# Antibody variants against bacterial methylated-DNA--[protein]-cysteine S-methyltransferase

Target sequence: MTEKPEKRNFFQDVYEVVEQIPAGRVTSYGAIASYLGSKGSARMVGWALIASHPAIKIPAHRVVNRIGMLTGSQHFDSPNAMQERLEQEGVKVENNQVVDFQKLFWDPAKELL

Starting antibody Fv, with heavy (HC) and light (LC) chains each numbered sequentially: VH: EVQLVQSGAEVKKPGSSVKVSCKASGYTFASYFLSWVRQAPGQGLEWMGVIMPGADFTNYAQKFQGRVTITADESTSTAYMELSSLRSEDTAVYYCARWDLREDEDPDYWGQGTLVTVSS VL: NFMLTQPHSVSESPGKTVTISCTRSSGGIGLNDVQWYQQRPGSAPTTVIYENNKRASGVPDRFSGSIDSSSNSASLTISGLKTEDEADYYCQSDDETTPHDVFGGGTKLTVL

A model of the two together, with the target as the first chain:
């Protein structure tokens, strides 16, 4: 067993996962962190997504917290930008939370085998 | 083995700046977050900010935004925290800490602390 | 912004069990991971619990962490108290909207 996986660039690993989230689906910070294993935590996934703007164009709007809340919305260009992008993809949002979150949830551990 | 060795204690005047170093060894410096936390005498822990050297990423606590600058030199595996416009309230022990974010295997590592005294 | 509130001090006899609470003022305690740090006098802090209830490497199993969503709090429980457990304990969590780390005010544990 290898002693320690190389943590060359956790942020790049996060971006690669986020790029794979289909339009109309959402995932959570924790699901991404769990998929990446010992490389990082949900908090660090959040930091990676904050760092992506404006230089890296990824669908960060599809990443929500573990109960489907748009906790990252303040890091978008306007207060409603995250919600609007999700709604353009058919994802309904009420009270800052994805409606039918469990149905729309995309788990990278299951989807990217 | 992972070690974080900080620069020595400093005495500074109000209005000046301090730059504390944290030399890392025993791991791939560019691949881990390194945080700065301070503790005023008799007080609790206060988070100041974080750096991910390989990603050129920093994030600062709102209280210190505009006064703190955290940098890293990958060639020497050394992080730096610079705090400007010092006040007497900035007297504290300053720690660097590497948090290994694996869920279940690696402990965090803390530097030994650097006392910065701000006195007129 | 949110705060983490801990009792200022707790005390208990060797061999007994103590619980240190950590109450979050806003947002859900269970939505962001809680860490617990131990700081012995004159030493840097060390992690004892991360991700709510996981023990850091080398931490005895008599240390445990838990979350209670109904009281919006986290707890550190130390059973079989030893005099070496006498230390300051801090909880810590973050806010995903502004992912900054927030520490509780700290709890001084005295083992009588």
């Amino acid at each position: 067993m290898t002693e320690k996986p190389e943590k060359r660039n956790f942020f790049q690993d996060v971006y690669e996962v986020v790029e794979q989230i289909p339009a109309g689906r959402v995932t959570s910070y924790g699901a991404i962190a769990s998929y990446l294993g010992s490389k990082g935590s949900a908090r660090m996934v959040g930091w990676a997504l904050i760092a992506s703007h404006p230089a890296i164009k990824i669908p960060a709007h599809r990443v929500v917290n573990r109960i489907g809340m748009l906790t990252g919305s303040q890091h978008f260009d306007s207060p409603n930008a995250m919600q609007e992008r999700l709604e353009q993809e058919g994802v309904k949002v009420e009270n800052n939370q994805v409606v039918d979150f469990q149905k729309l949830f995309w788990d990278p551990a299951k989807e990217l085998l | 083995e992972v070690q974080l060795v900080q620069s020595g204690a400093e005495v500074k005047k109000p209005g000046s700046s301090v730059k504390v170093s944290c030399k890392a060894s025993g791991y791939t410096f560019a691949s881990y977050f390194l945080s700065w936390v301070r503790q005023a005498p008799g007080q609790g822990l206060e988070w100041m900010g974080v750096i991910m050297p390989g990603a050129d990423f920093t994030n600062y606590a709102q209280k210190f935004q505009g006064r703190v600058t955290i940098t890293a030199d990958e060639s020497t595996s050394t992080a730096y925290m610079e705090l400007s416009s010092l006040r007497s309230e900035d007297t504290a022990v300053y720690y660097c800490a590497r948090w290994d974010l694996r869920e279940d295997e690696d402990p965090d590592y803390w530097g030994q602390g650097t006392l910065v005294t701000v006195s007129s | 912004n949110f705060m983490l509130t801990q009792p200022h001090s707790v005390s208990e006899s060797p061999g007994k069990t103590v619980t240190i609470s950590c109450t979050r003022s806003s947002g859900g305690i269970g939505l962001n991971d809680v860490q617990w740090y131990q700081q012995r006098p004159g030493s840097a802090p060390t992690t004892v619990i991360y991700e709510n209830n996981k023990r850091a490497s080398g931490v005895p199993d008599r240390f445990s962490g838990s979350i209670d969503s109904s009281s919006n709090s986290a707890s550190l429980t130390i059973s079989g108290l030893k005099t070496e457990d006498e230390a300051d304990y801090y909880c810590q969590s973050d806010d995903e909207t502004t992912p900054h780390d927030v520490f509780g005010g700290g709890t001084k544990l005295t083992v009588l």

All structures and binding effects described here are computed rather than measured.

## LC CDR3 and the HC loops

What does LC P99Q, in CDR3, do to the starting design?

Predicted affinity is about the same, so the starting design remains the parent sequence. Proline lies against target W47 and I50, and its backbone hydrogen-bonds to W47. Glutamine keeps these contacts and also reaches target R43 and G46, but the wider contact brings no evident benefit.

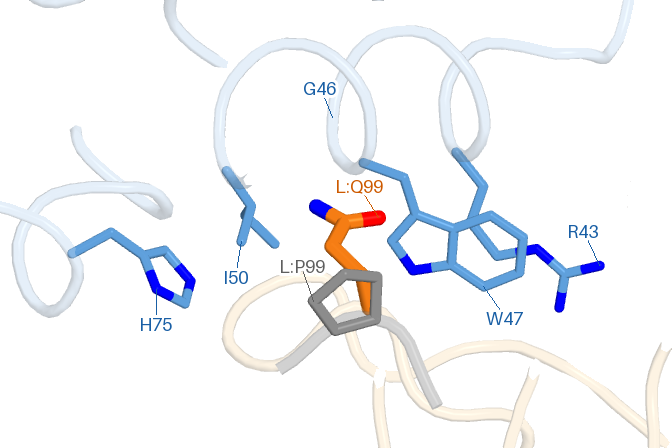
LC P99Q is shown with the old side chain in gray, the new one in orange, and target R43, G46, W47, I50 and H75 in blue. In every panel, a dashed line is a polar contact in that particular model; the description keeps to bonds found in a majority of the models.

How does HC E103H, in CDR3, compare with the parent sequence?

It ranks about level and is not kept. Neither side chain makes lasting contact with the target, which may explain why losing the negative charge matters little. Elsewhere, HC Y32 gains a hydrogen bond to target K7.

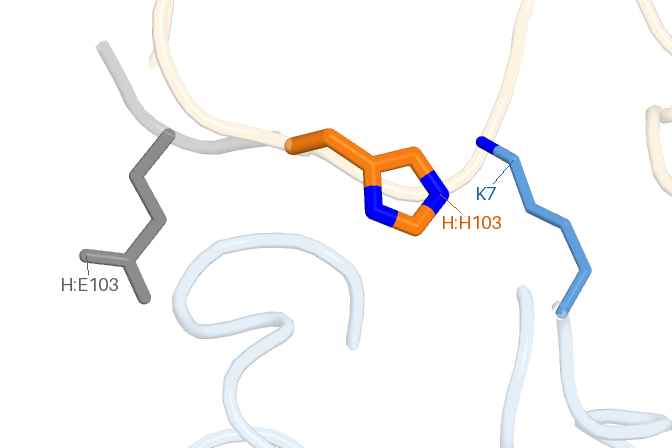
HC E103H is shown with target K7, the old binder overlaid on the new pose.

What follows from HC A55W in CDR2?

The modelled interface is no better or worse, and alanine stays. Alanine touches target F11, while tryptophan also covers target N9 and Y15. There seems to be room for a large ring here, but little reward for it.

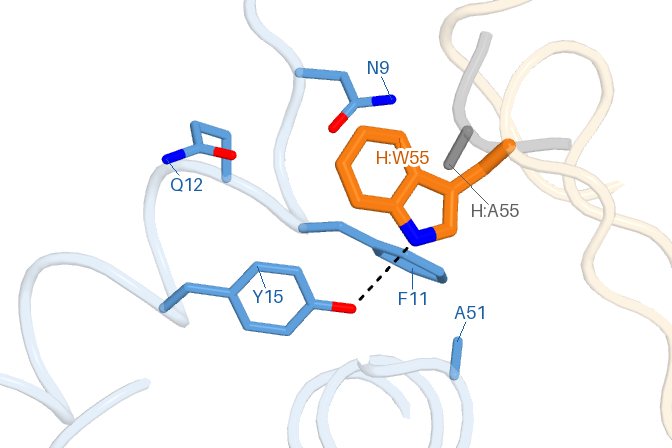
HC A55W is shown with target N9, F11, Q12, Y15 and A51.

How does LC P99N fare?

It ranks better and becomes the parent sequence. Proline's contacts were with target W47 and I50. Asparagine stays against W47 and engages target R43, through packing and through hydrogen bonds involving both side-chain and backbone atoms. HC F57, HC N59 and LC E96 also gain contacts with target I50, W47 and T71, respectively. Since glutamine gave no gain, the shorter amide probably fits this target helix more closely.

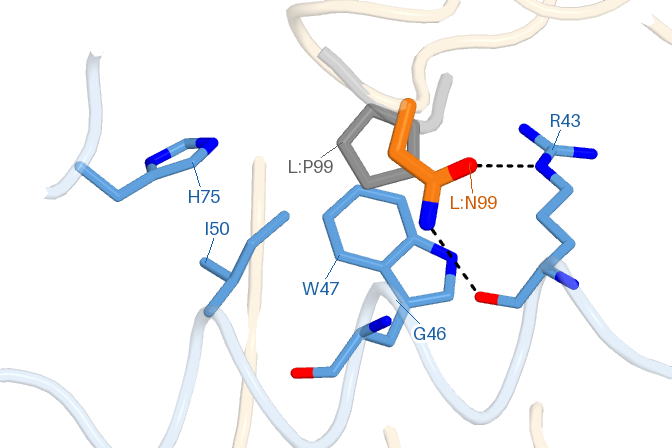
LC P99N is shown with target R43, G46, W47, I50 and H75.

What is the effect of reversing a CDR3 charge with HC D100R?

Predicted affinity hardly moves, and the mutation is set aside. Aspartate has no stable target partner and arginine only grazes target M44, so neither charge appears to do much at the interface.

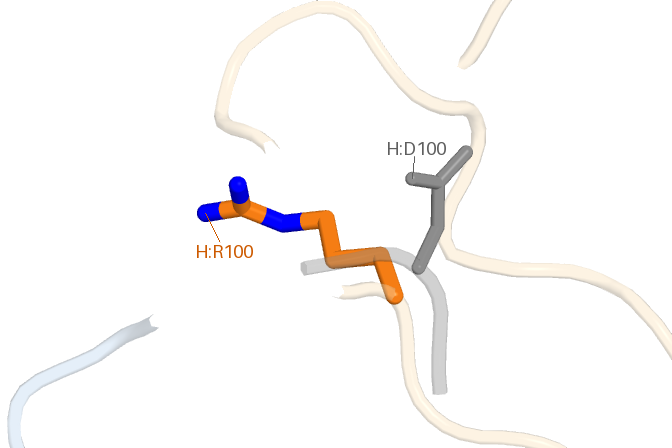
HC D100R is shown with no target residue near enough to draw.

What happens with HC W99L + HC L101F + LC N99Q, across both CDR3 loops?

The modelled interface deteriorates, so the parent sequence stands. HC W99 rested against target R43 and W47, whereas leucine only brushes R43. HC L101 lay against target M44, whereas phenylalanine just skims S38 and M44. At LC 99, glutamine gives up the bonds to target R43 and contacts W47 and I50. The pose also shifts, and this trial cannot assign the loss to any one mutation.

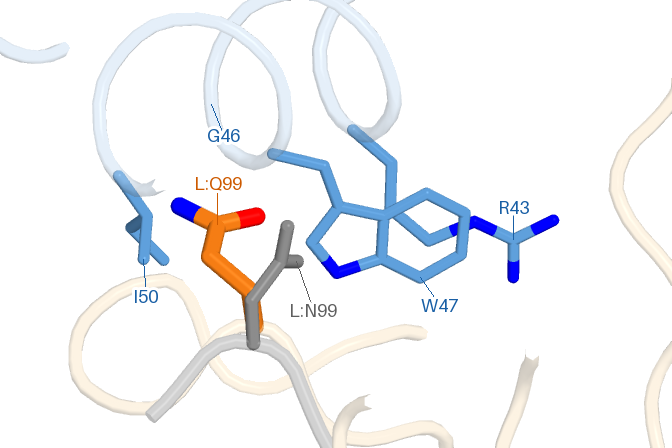
LC N99Q is shown with target R43, G46, W47 and I50.

## HC CDR2 beside target N9 to F11

Where does HC M52Y rank?

It scores above the parent sequence and is carried forward. Methionine touched only target F11. Tyrosine keeps that contact, adds target N9 and hydrogen-bonds to the backbone of target F10. A ring with a polar tip plausibly suits a patch that offers both an aromatic side chain and accessible backbone.

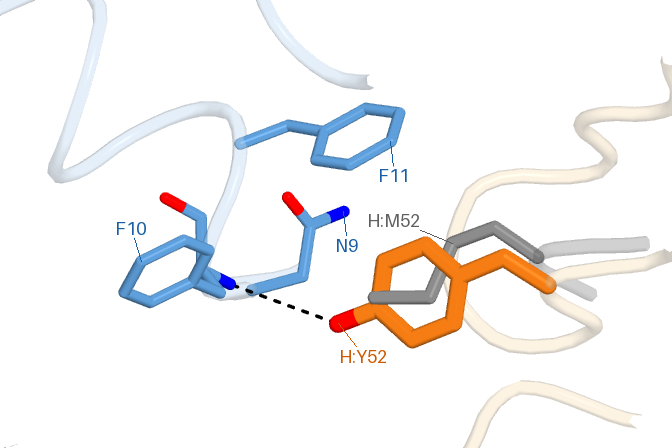
HC M52Y is shown with target N9, F10 and F11.

What does HC Y52R do at the same position?

Predicted affinity is far lower, and tyrosine stays. The arginine variant cannot be placed reliably on the target, so its contacts are unknown. Losing the ring's fit against target N9 and F11 and its bond to F10 is a possible cause.

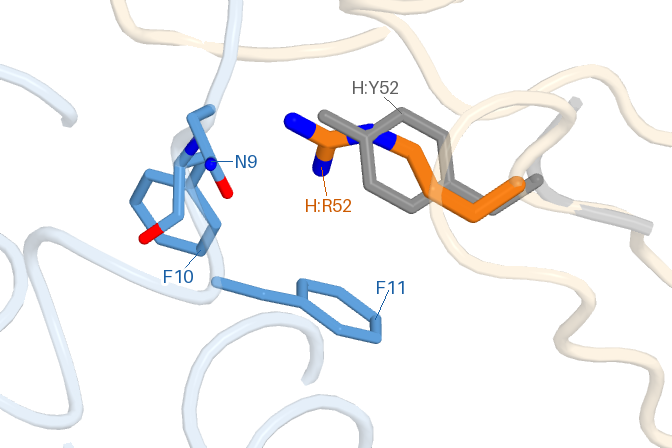
HC Y52R is shown with target N9, F10 and F11.

## The loops around target W47

How does LC T98L, in CDR3, affect the design?

The variant is expected to be a weaker binder and is dropped. Threonine lightly touches target W47, I50 and Q74, while leucine brushes only Q74. Elsewhere, HC W47 and HC N59 lose contact with target W47, and LC D94 loses its salt bridge to target R43. These indirect losses may outweigh the gains, which include a salt bridge from LC D33 to target R66.

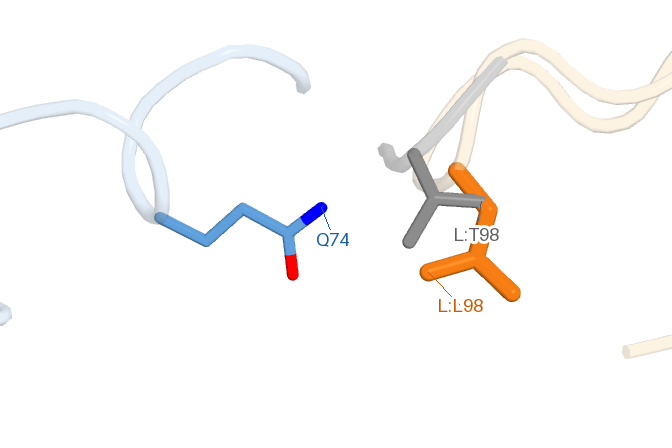
LC T98L is shown with target Q74.

What does LC N99Q do on its own?

It scores below the parent sequence, so asparagine remains. Glutamine settles against target G46, W47 and I50, with a backbone hydrogen bond to W47, but abandons the bonds to target R43. The LC D94 salt bridge to R43 goes too. The extra methylene probably misplaces the amide, which may also have contributed to the earlier triple mutation's result.

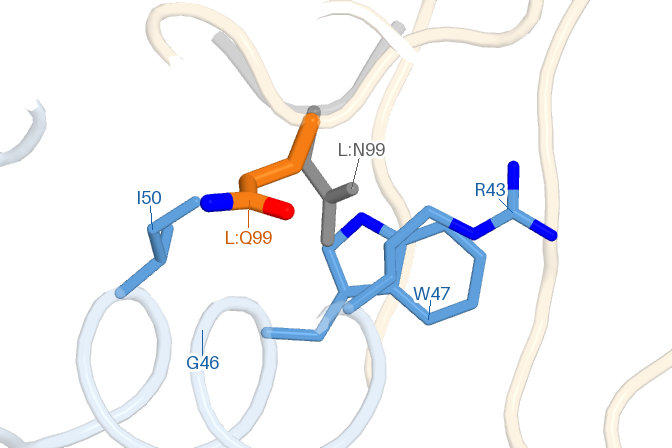
LC N99Q is shown with target R43, G46, W47 and I50.

What comes of adding a hydroxyl in CDR2 with HC F57Y?

The design ranks worse, and phenylalanine is retained. Both rings lie against target F11, W47 and A51, so the contacts do not explain the difference. One possibility is that a hydroxyl is costly to bury in this nonpolar patch.

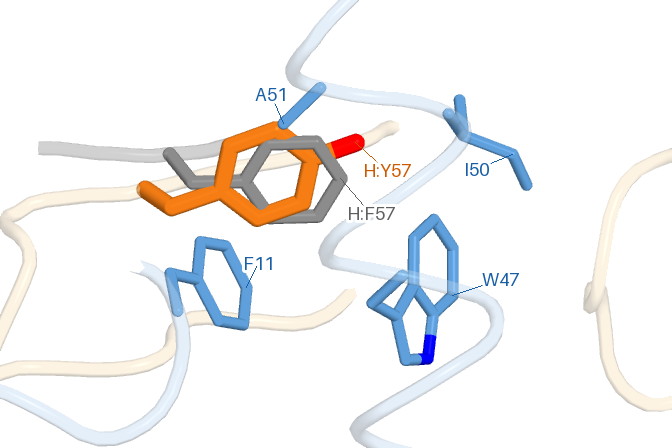
HC F57Y is shown with target F11, W47, I50 and A51.

## The CDR3 loops and HC CDR2 along target R43 to A51

How does HC W99L + HC D100R + LC D94H compare?

The modelled interface improves, and all three mutations enter the parent sequence. HC W99 had no persistent target contact by this stage, whereas leucine fits against target M44 and W47. HC D100 lay against target M44, while arginine only skims S38, G40 and M44. Histidine at LC 94 gives up aspartate's salt bridge to target R43 but touches both R43 and W47.

The pose shifts as well. HC L101 reaches target F10 and HC E103 forms a backbone hydrogen bond with target G37, while HC W47 and HC N59 leave target W47. Better nonpolar packing may underlie the gain, but no single mutation can take the credit.

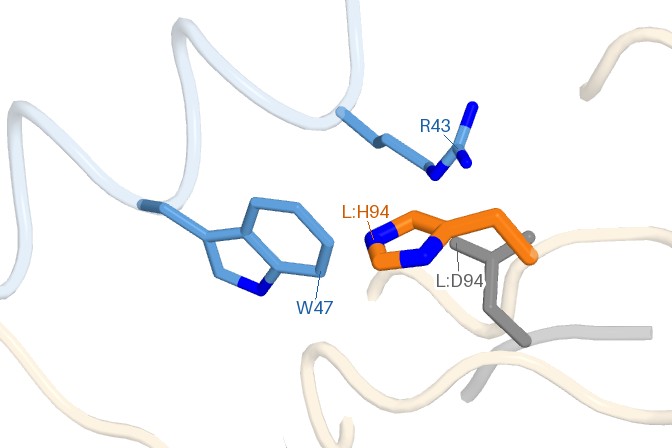
LC D94H is shown with target R43 and W47.

What is the result of HC R100P?

It scores about the same, and arginine stays. Proline is similarly peripheral, grazing target R43 and M44. Its neighbors trade contacts: HC L101, for example, leaves target F10 for K39, and HC R102 replaces HC E103 in bonding to target G37. The gains and losses seem to cancel.

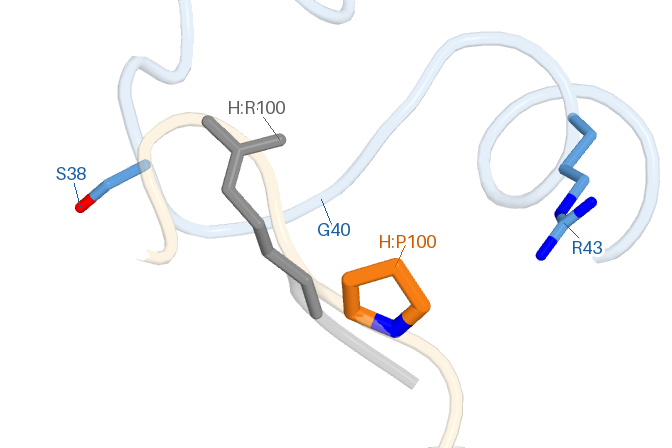
HC R100P is shown with target S38, G40 and R43.

And how does HC R100K fare?

Predicted affinity is essentially unchanged, and the parent sequence stands. Of arginine's faint contacts, lysine keeps only the one with target M44. Together with the aspartate and proline comparisons, this suggests that the side chain here matters little.

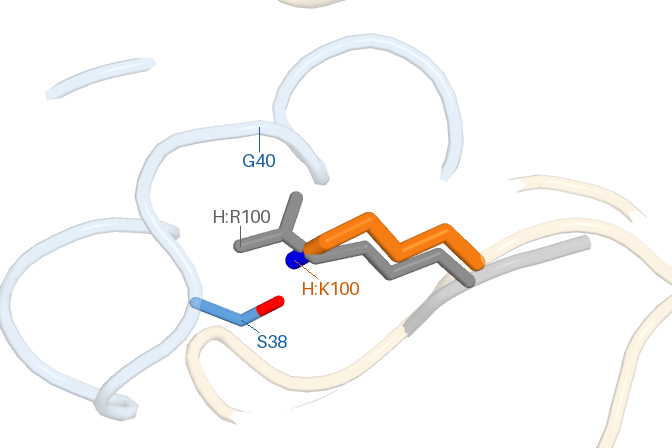
HC R100K is shown with target S38 and G40.

What does HC F57I do in CDR2?

This variant is expected to be a much weaker binder and is not kept. Phenylalanine spans target F11, W47, I50 and A51, while isoleucine reaches only F11 and A51. HC A55 also loses target F11, although HC N59 regains target W47. Hydrophobicity alone appears insufficient without the reach of a flat ring.

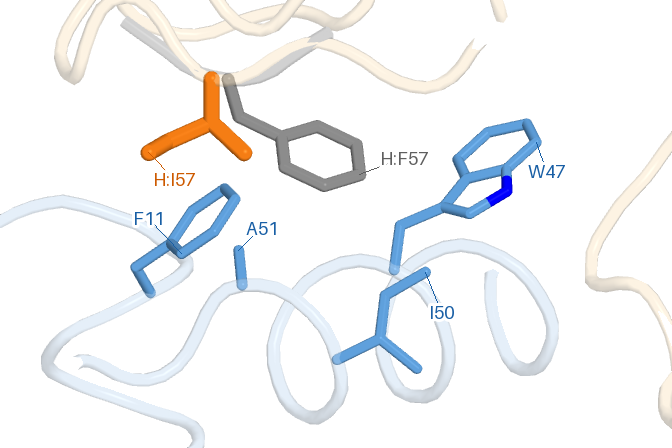
HC F57I is shown with target F11, W47, I50 and A51.

## The whole interface

The best design carries HC M52Y + HC W99L + HC D100R + LC D94H + LC P99N. It ranks far better than the start, and its interface is predicted with confidence.

Its sequence: VH: EVQLVQSGAEVKKPGSSVKVSCKASGYTFASYFLSWVRQAPGQGLEWMGVIYPGADFTNYAQKFQGRVTITADESTSTAYMELSSLRSEDTAVYYCARLRLREDEDPDYWGQGTLVTVSS VL: NFMLTQPHSVSESPGKTVTISCTRSSGGIGLNDVQWYQQRPGSAPTTVIYENNKRASGVPDRFSGSIDSSSNSASLTISGLKTEDEADYYCQSHDETTNHDVFGGGTKLTVL

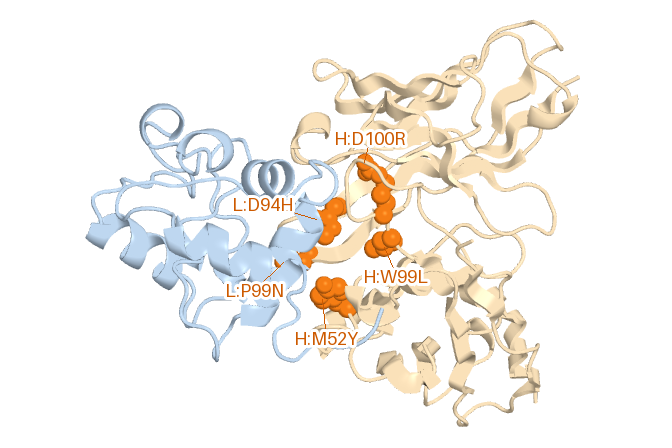
The final complex is shown with the target in pale blue, the binder in pale orange and the side chains that differ from the start as orange spheres.

The predictions favor a binder that covers the target's nonpolar helical surface at F10, F11, M44, W47, I50 and A51. HC F33, V50, F57, L99 and L101 provide that cover. Phenylalanine is preferred at HC 57, and tyrosine at HC 52, where it combines packing with a hydrogen bond to the target backbone. Leucine at HC 99 and histidine at LC 94 are supported only as part of a combination.

Polar contacts surround this surface, including salt bridges from LC D101 to target R43 and from HC R102 to target D13. The short amide of asparagine is favored at LC 99, though its partners depend on the pose: in the final model it bonds to target W47 and H75 rather than R43.

The predictions disfavor arginine at HC 52 and isoleucine at HC 57 most strongly, followed by tyrosine at HC 57, leucine at LC 98 and glutamine in place of asparagine at LC 99. They are largely indifferent to the substitutions tried at HC 55, 100 and 103.